Student: The target is a bacterial glyoxalase/bleomycin resistance/extradiol dioxygenase family protein, with this sequence: MIASLNPFLNFAGDAKAAIALYEKALGAKVEAIMPWTAEMMGGGDVPPGMTDKVMYAKLAIGNGAIELSDVPPGIEVGVGNNHQVILHIETPDKLDKIFNALGDGGEVQMPPENMFWGARYAKLVDRFGISWAFHCQLEPPPQ

The starting nanobody, numbered sequentially along its chain, is: QVQLVESGGGLVQPGRSLRLSCAASGYDLGFITNAWYRQAPGKQRELVASIALHDYTSYADSVKGRFTISRDNGKNTVYLQMNSLKPEDTAVYYCNVNVNEYWGQGTQVTVSS

In silico complex, binder last:
Amino acid sequence: MIASLNPFLNFAGDAKAAIALYEKALGAKVEAIMPWTAEMMGGGDVPPGMTDKVMYAKLAIGNGAIELSDVPPGIEVGVGNNHQVILHIETPDKLDKIFNALGDGGEVQMPPENMFWGARYAKLVDRFGISWAFHCQLEPPPQ
Amino acid sequence: QVQLVESGGGLVQPGRSLRLSCAASGYDLGFITNAWYRQAPGKQRELVASIALHDYTSYADSVKGRFTISRDNGKNTVYLQMNSLKPEDTAVYYCNVNVNEYWGQGTQVTVSS
């Protein structure tokens, strides 16, 4: 039985800055954070240049979570276009605020618009290369 | 309840190999540092090898190039492959999970010259 499903995001050394963005834009709360330290290696060597960067973190967002890490040197962190993290947001006003905050320094792929299927929708890539979609169910207009 | 079961120790001649295993139950190894420590008679326990997230490894200088730590998350098991064994490697080897929190009972490795 699967107990849960969370996105795991890899960064090349800037995970602390990403956590700060997600705290501000998404209301994310840090549930766990473990740094790259000799202590966290059982007394062994830390990857070169990684001291005090994020070995692992888990962020609570709404009813879900995101997990993330700064990967050691030698592991490539590529930006792909075949998956996204989708945020289901309760109101159009909150969608627009979150979109603007999360997208600072990033690339807008689709600005917020009301779609024919009755939802407000948007897409962006944030300044760390993470791809996001935004969805809010709209109520029909009165007739 | 967390349980660690070490195996694979024994008596071997110098230059031979052994593979230690540490099977864990009650705890998921995948997101935490796993390590092998050893303690020779009259000496303090010392780190031999550790493996962290992304399979990043660290080794004591005395074993680099001879020992390899690895893990199989599907079997919830961490391994220590010990090649080119020397009399100086004689010790009780301990599996550790979650940075000093959970320890196995130890397995004896004796390299007889």

Tutor: Every structure and effect on binding here is computed by a predictive model, not measured.

Student: Does Ser58→Asn, in the binder's CDR2, favour or disfavour binding?

Tutor: It is predicted to disfavour binding. Like serine, asparagine lies against target Gly44 and Asp45 and hydrogen-bonds to the Asp45 backbone. However, binder Leu47 loses touch with target Gly43, and binder Ser50 no longer nestles against target Met41. The larger side chain may shift how this target loop sits on the nanobody. We keep the starting sequence as the working design.

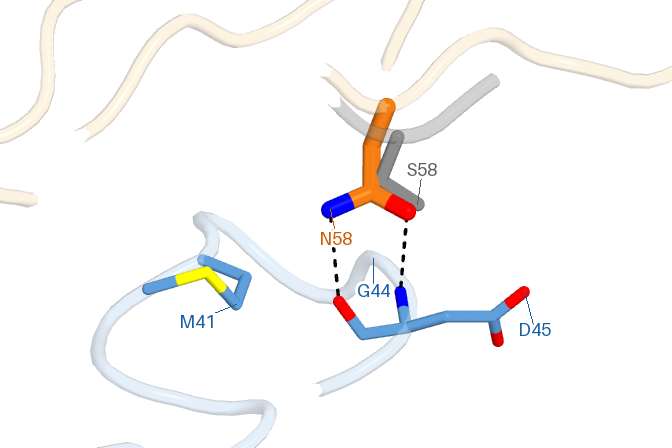
Ser58→Asn beside target Met41, Gly44 and Asp45, with the old side chain in gray, the new one in orange and target residues in blue. Here and below, any dashes link polar atoms that lie close in one sampled model; the description keeps to bonds found in a majority of the models.

Student: Would Leu53→Pro, also in CDR2, tighten or loosen the grip on the target?

Tutor: Neither, likely; the prediction is about the same. Leucine touches Met55 and Tyr56 on a target strand, whereas proline reaches only Met55. Binder Val99 also loses contact with target Glu39. Those contacts seem dispensable here, but with nothing gained, leucine stays.

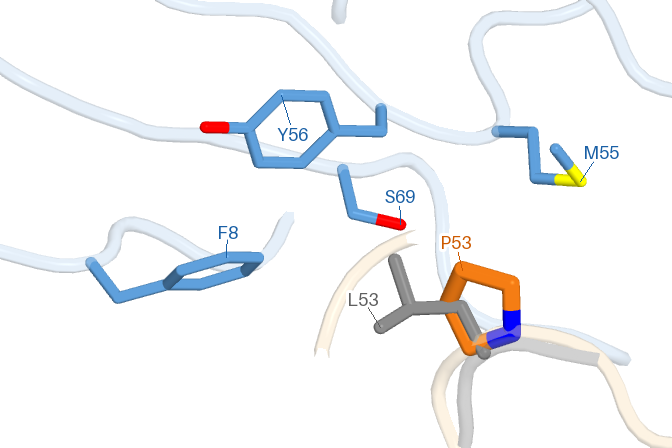
Leu53→Pro with target Phe8, Met55, Tyr56 and Ser69.

Student: Is Val99→Leu, in CDR3, expected to increase affinity?

Tutor: Yes, an increase is expected. Valine touches Glu39 and Met40 in a target helix, while leucine touches only Met40. The longer hydrocarbon side chain may fit the nonpolar methionine better, though the contacts alone don't establish why it wins. This mutant becomes the working design.

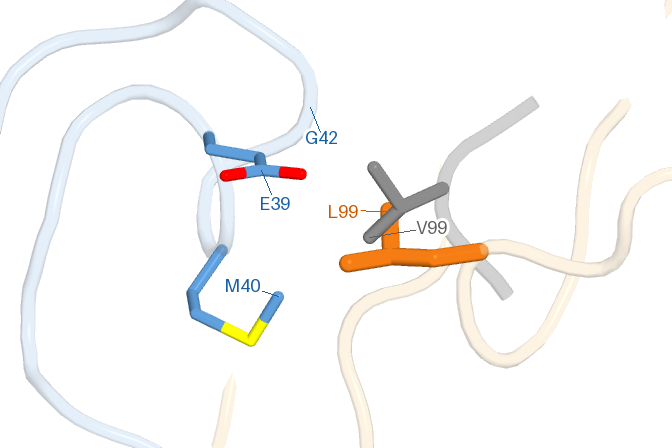
Val99→Leu near target Glu39, Met40 and Gly42.

Student: With Leu99 in place, would Ser58→Asn help or hurt the interaction?

Tutor: Hurt, and badly, in the prediction. Asparagine again preserves serine's contacts with target Gly44 and Asp45, including the backbone hydrogen bond. Binder His54 gains contact with target Trp36, but binder Leu47, in the framework, comes away from both Gly42 and Gly43. Leu47 suffers in both backgrounds, which suggests that the small serine lets this glycine-rich target loop settle against the framework. Ser58 stays.

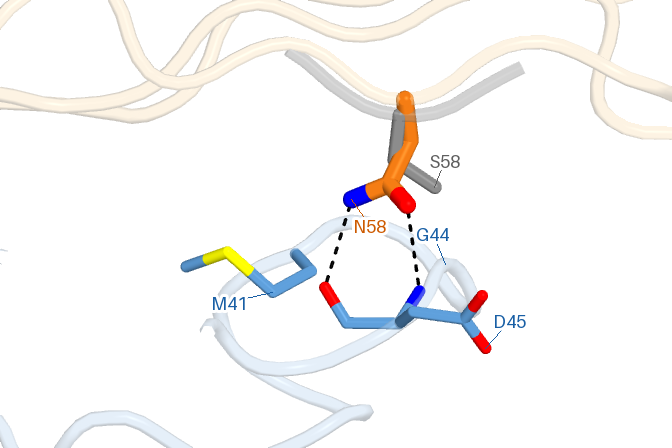
Ser58→Asn in the Leu99 background, with target Met41, Gly44 and Asp45.

Student: Does the Thr33→Val mutant, in CDR1, enhance binding?

Tutor: Yes, it is predicted to enhance binding. Threonine hydrogen-bonds to the backbone of target Met40 and touches Met41. Valine has nearly the same shape, with a methyl in place of the hydroxyl, so it gives up that bond and rests against Met40.

The changes spread further. Binder Leu29 now meets target Tyr56, and binder Ile32 meets target Met55 and Tyr56. Meanwhile, binder Phe31 leaves target Phe8, binder Leu53 leaves target Met55, and binder Tyr37 loses its hydrogen bond to the Gly42 backbone. My inference is that CDR1 settles into a nonpolar fit worth more than the lost bonds. The working design now carries Val33 and Leu99.

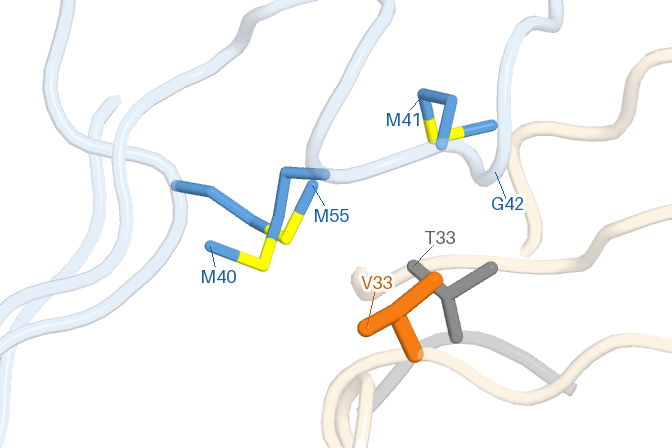
Thr33→Val among target Met40, Met41, Gly42 and Met55.

Student: What happens to binding if we go with Tyr56→His in the binder's CDR2?

Tutor: Predicted binding gets weaker. The binder's tyrosine lies against target Trp36, Met41, Val46 and Pro47 and hydrogen-bonds to the Val46 backbone. Histidine keeps Trp36, Met41 and Pro47, but loses Val46 and bonds to the Asp45 backbone instead. Its smaller, more polar ring probably covers this hydrophobic patch less well, so we keep tyrosine.

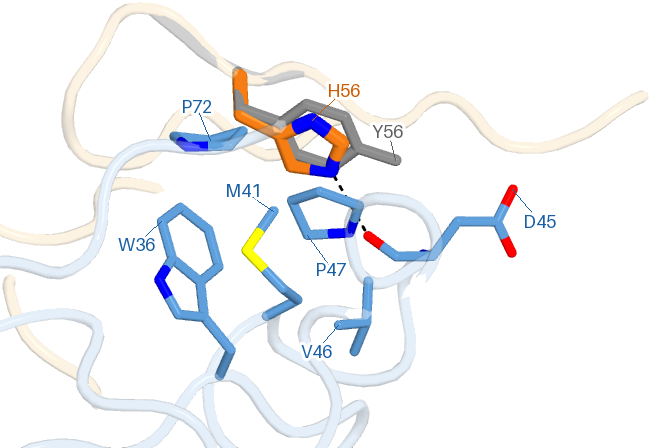
Binder Tyr56→His with target Trp36, Met41, Asp45, Val46, Pro47 and Pro72.

Student: Comment on whether Ala52→Val, in CDR2, favours or disfavours binding.

Tutor: It strongly disfavours binding in the model. Alanine sits among target Trp36, Met41 and Met55, and valine touches the same residues. Binder Tyr56 gains target Pro72, but binder Leu29, Val33 and Leu47 lose their contacts with target Tyr56, Met40 and Gly43, respectively. The branched side chain may act as a wedge in a space suited to a methyl group. Alanine stays.

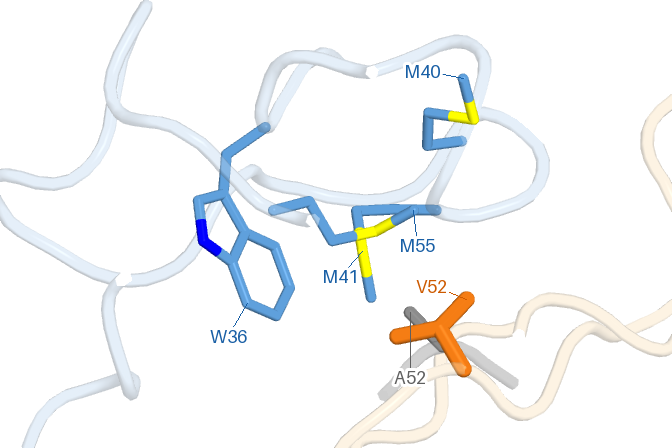
Ala52→Val amid target Trp36, Met40, Met41 and Met55.

Student: Would Ser50→Met, in the same CDR, tighten or loosen the grip?

Tutor: Loosen it considerably, the model predicts. Serine both touches target Met41 and hydrogen-bonds to its backbone. Methionine keeps the contact but has no hydroxyl to make that bond. Binder Ile32 also loses target Met55, binder Val33 loses Met40, and binder Leu47 loses Gly43. Extra bulk and the missing bond could both contribute, and the working design keeps serine.

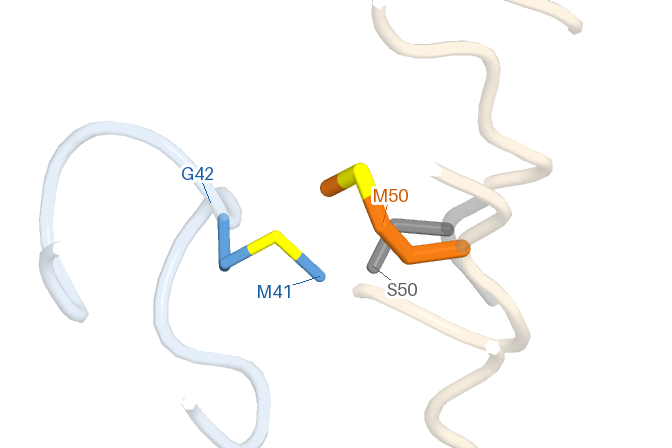
Ser50→Met next to target Met41 and Gly42.

Student: Is Tyr56→Val in the binder expected to increase affinity?

Tutor: No; a decrease is expected. Valine still touches target Trp36 and Pro47, but it loses Met41 and Val46, along with tyrosine's backbone hydrogen bond. Nearby, binder Ser58 no longer lies against target Asp45. Valine is nonpolar like much of this patch, but seems too short to span it. Tyrosine remains.

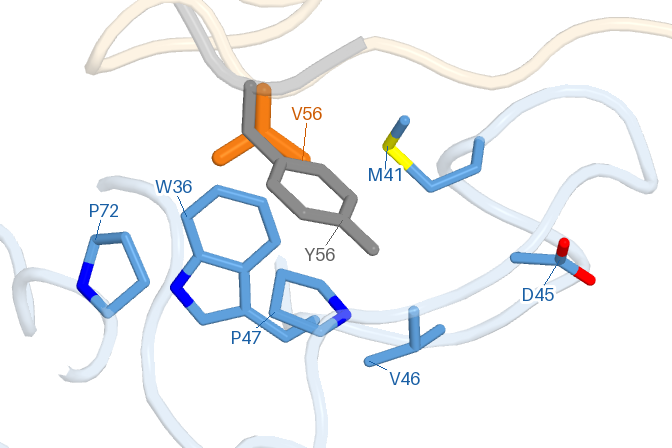
Binder Tyr56→Val alongside target Trp36, Met41, Asp45, Val46, Pro47 and Pro72.

Student: Would His54→Leu, in CDR2, help or hurt?

Tutor: It is predicted to hurt a great deal. Histidine hydrogen-bonds to target Ser69 while lying against Val71, Pro72 and Ile75. With leucine, the model finds no reliable binding arrangement, so there are no new contacts to compare. Leucine might suit those nonpolar neighbours, but its side chain cannot bond to Ser69. I infer that the polar ring helps position the binder, and we retain it.

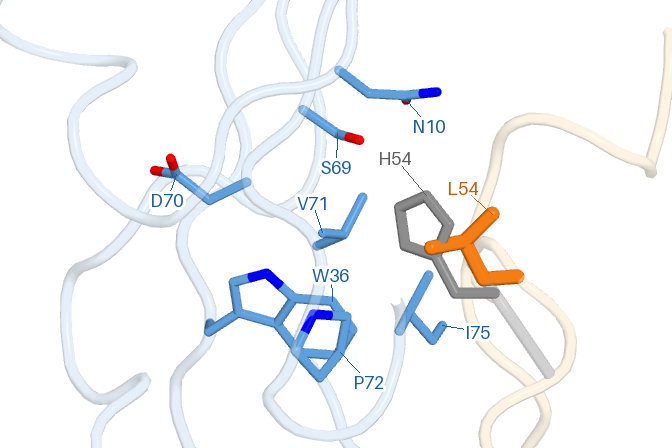
His54→Leu with target residues including Ser69, Val71, Pro72 and Ile75.

Student: Does the Ala52→Ser mutant enhance binding?

Tutor: No, it sharply reduces predicted binding, and the binder can no longer be placed on the target with confidence. Serine adds only a hydroxyl, but alanine's neighbours, target Trp36, Met41 and Met55, are largely nonpolar. Burying a hydroxyl there without a partner would be costly, so this site may be sensitive to polarity as well as size. The working design is unchanged.

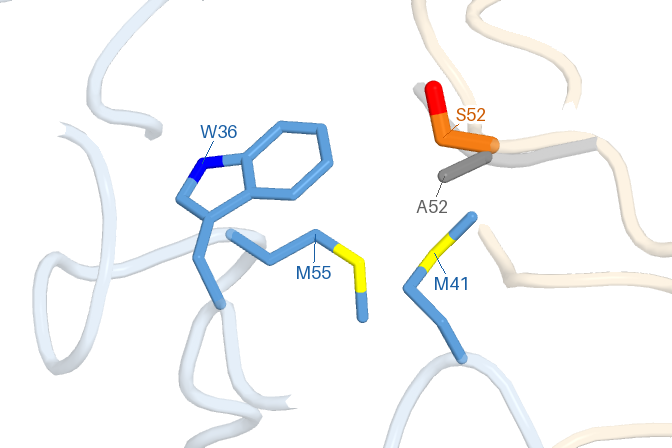
Ala52→Ser with target Trp36, Met41 and Met55.

Student: What happens if we go with Tyr56→Met in the binder?

Tutor: Predicted binding gets much weaker, and no trustworthy complex emerges. Methionine is long and hydrophobic, but it lacks the flat ring that tyrosine lays against target Trp36, Met41, Val46 and Pro47, and it has no hydroxyl. Together with histidine and valine, it suggests that tyrosine's particular shape and bonding matter, though the contacts don't explain why methionine fares worst. We stay with tyrosine.

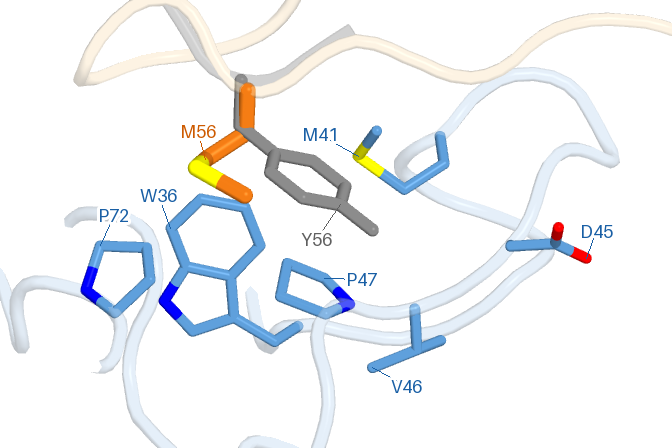
Binder Tyr56→Met near target Trp36, Met41, Asp45, Val46, Pro47 and Pro72.

Student: Does Ala52→Tyr favour or disfavour binding?

Tutor: It is predicted to disfavour binding heavily. Tyrosine keeps alanine's contacts with target Trp36, Met41 and Met55 and adds a hydrogen bond to the Met41 backbone. Binder Tyr56 and Ser58 also gain hydrogen bonds to target Asp45, and binder Tyr56 reaches Pro72. But binder Ser50 loses its own bond to Met41, binder Val33 leaves Met40, and binder Leu47 leaves Gly42. The new bonds apparently cannot make up for the fit that the large ring disturbs, so alanine is kept.

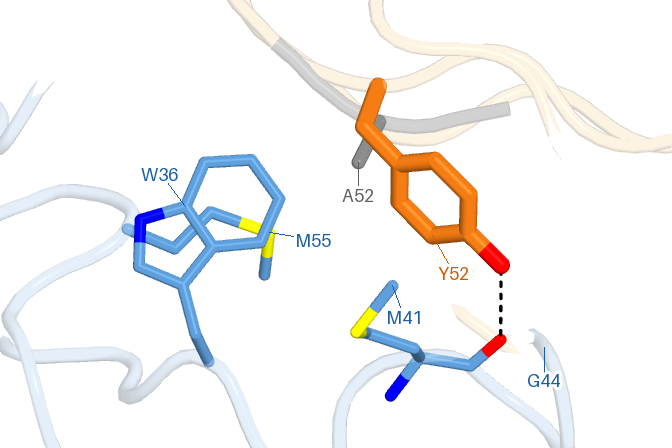
Ala52→Tyr beside target Trp36, Met41, Gly44 and Met55.

Student: Would Ser50→Leu tighten or loosen the grip?

Tutor: Loosen it, by a wide predicted margin. Leucine touches target Met41 but gives up serine's hydrogen bond to its backbone. Binder Tyr56 gains a bond to the Asp45 backbone, while binder Val33, Leu47 and Ala52 lose target Met40, Gly43 and Met55, respectively. This closely resembles the methionine mutant, suggesting that position 50 needs a small hydrogen-bonding side chain. Serine remains.

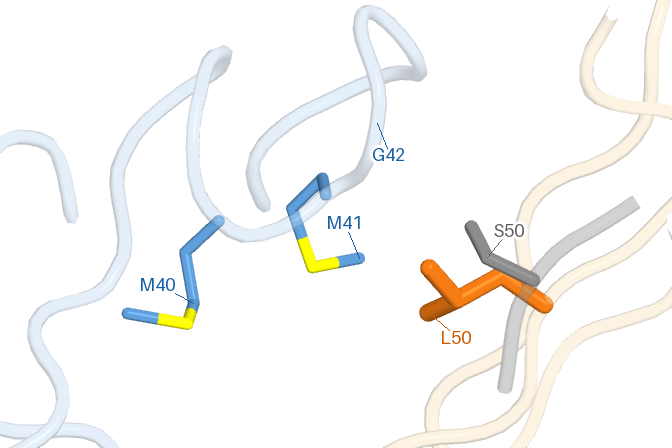
Ser50→Leu with target Met40, Met41 and Gly42.

Student: Is Ala52→Phe expected to increase affinity?

Tutor: No; a large decrease is expected, and the model gives no convincing docked structure. Phenylalanine is hydrophobic enough for alanine's neighbours, target Trp36, Met41 and Met55, but its rigid ring probably demands too much room. We keep alanine.

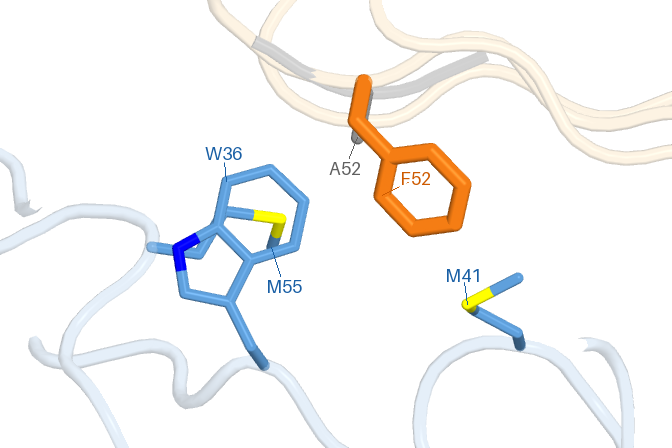
Ala52→Phe among target Trp36, Met41 and Met55.

Student: Would Val33→Phe help or hurt the interaction?

Tutor: Hurt, severely, according to the prediction. Phenylalanine extends valine's contact with target Met40 to include Met41, and binder Leu53 regains target Met55. However, binder Ser50 loses Met41 altogether, hydrogen bond included, and binder Ile32 loses Met55. The ring may crowd Ser50 away from its partner. Position 33 seems to favour a nonpolar side chain only if it is compact, so valine stays.

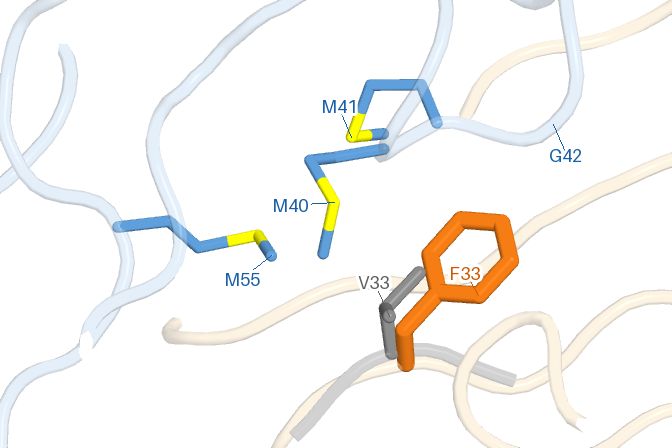
Val33→Phe next to target Met40, Met41, Gly42 and Met55.

Student: Does the Ala52→Met mutant enhance binding?

Tutor: No, it greatly reduces modelled binding. Methionine touches target Trp36, Met41 and Met55, just as alanine does. Binder Tyr37 regains its bond to the Gly42 backbone, and binder Tyr56 reaches Pro72 but loses its bond to the Val46 backbone. Binder Ile32 also leaves target Met55, and binder Ser50 sits less snugly against Met41. Even a flexible side chain appears too large here, and the substitution is dropped.

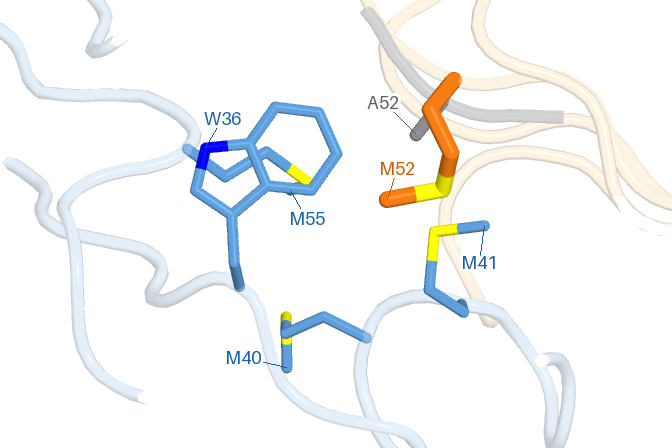
Ala52→Met with target Trp36, Met40, Met41 and Met55.

Student: Which design comes out best overall?

Tutor: The working design with Thr33→Val + Val99→Leu. It is predicted to bind better than the starting nanobody, and its interface is modelled with confidence. Its sequence is: QVQLVESGGGLVQPGRSLRLSCAASGYDLGFIVNAWYRQAPGKQRELVASIALHDYTSYADSVKGRFTISRDNGKNTVYLQMNSLKPEDTAVYYCNVNLNEYWGQGTQVTVSS

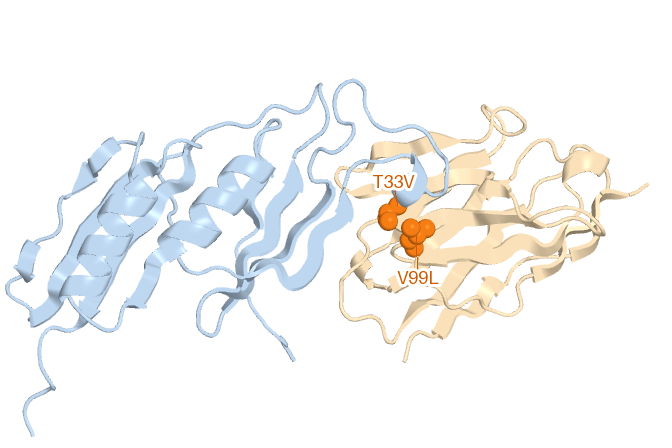
The whole final complex, with the target in pale blue, the binder in pale orange and the substituted side chains, Val33 and Leu99, as orange spheres.

Student: So what does this target want from a binder?

Tutor: The predictions favour a close fit around target Trp36, Met40, Met41 and the loop that follows, with CDR2 carrying much of the interface. In the binder, they favour alanine at 52 against Trp36, Met41 and Met55, and small serines at 50 and 58 that hydrogen-bond to the Met41 and Asp45 backbones. His54 supplies a polar ring for target Ser69, and binder Tyr56 a broad aromatic side chain across Trp36, Met41, Val46 and Pro47.

Target Met40 is best met by aliphatic side chains, valine at 33 and leucine at 99. Binder Leu29 and Ile32 cover the target strand around Tyr56, and binder Leu47 supports the glycine-rich loop, though none of these is substituted here. Position 53 tolerates proline as well as leucine.

The predictions argue against added bulk at 33, 50, 52 or 58, a hydroxyl at 52, leucine at 54, and histidine, valine or methionine at 56. An extra contact or hydrogen bond is a poor bargain when it displaces neighbours that already fit.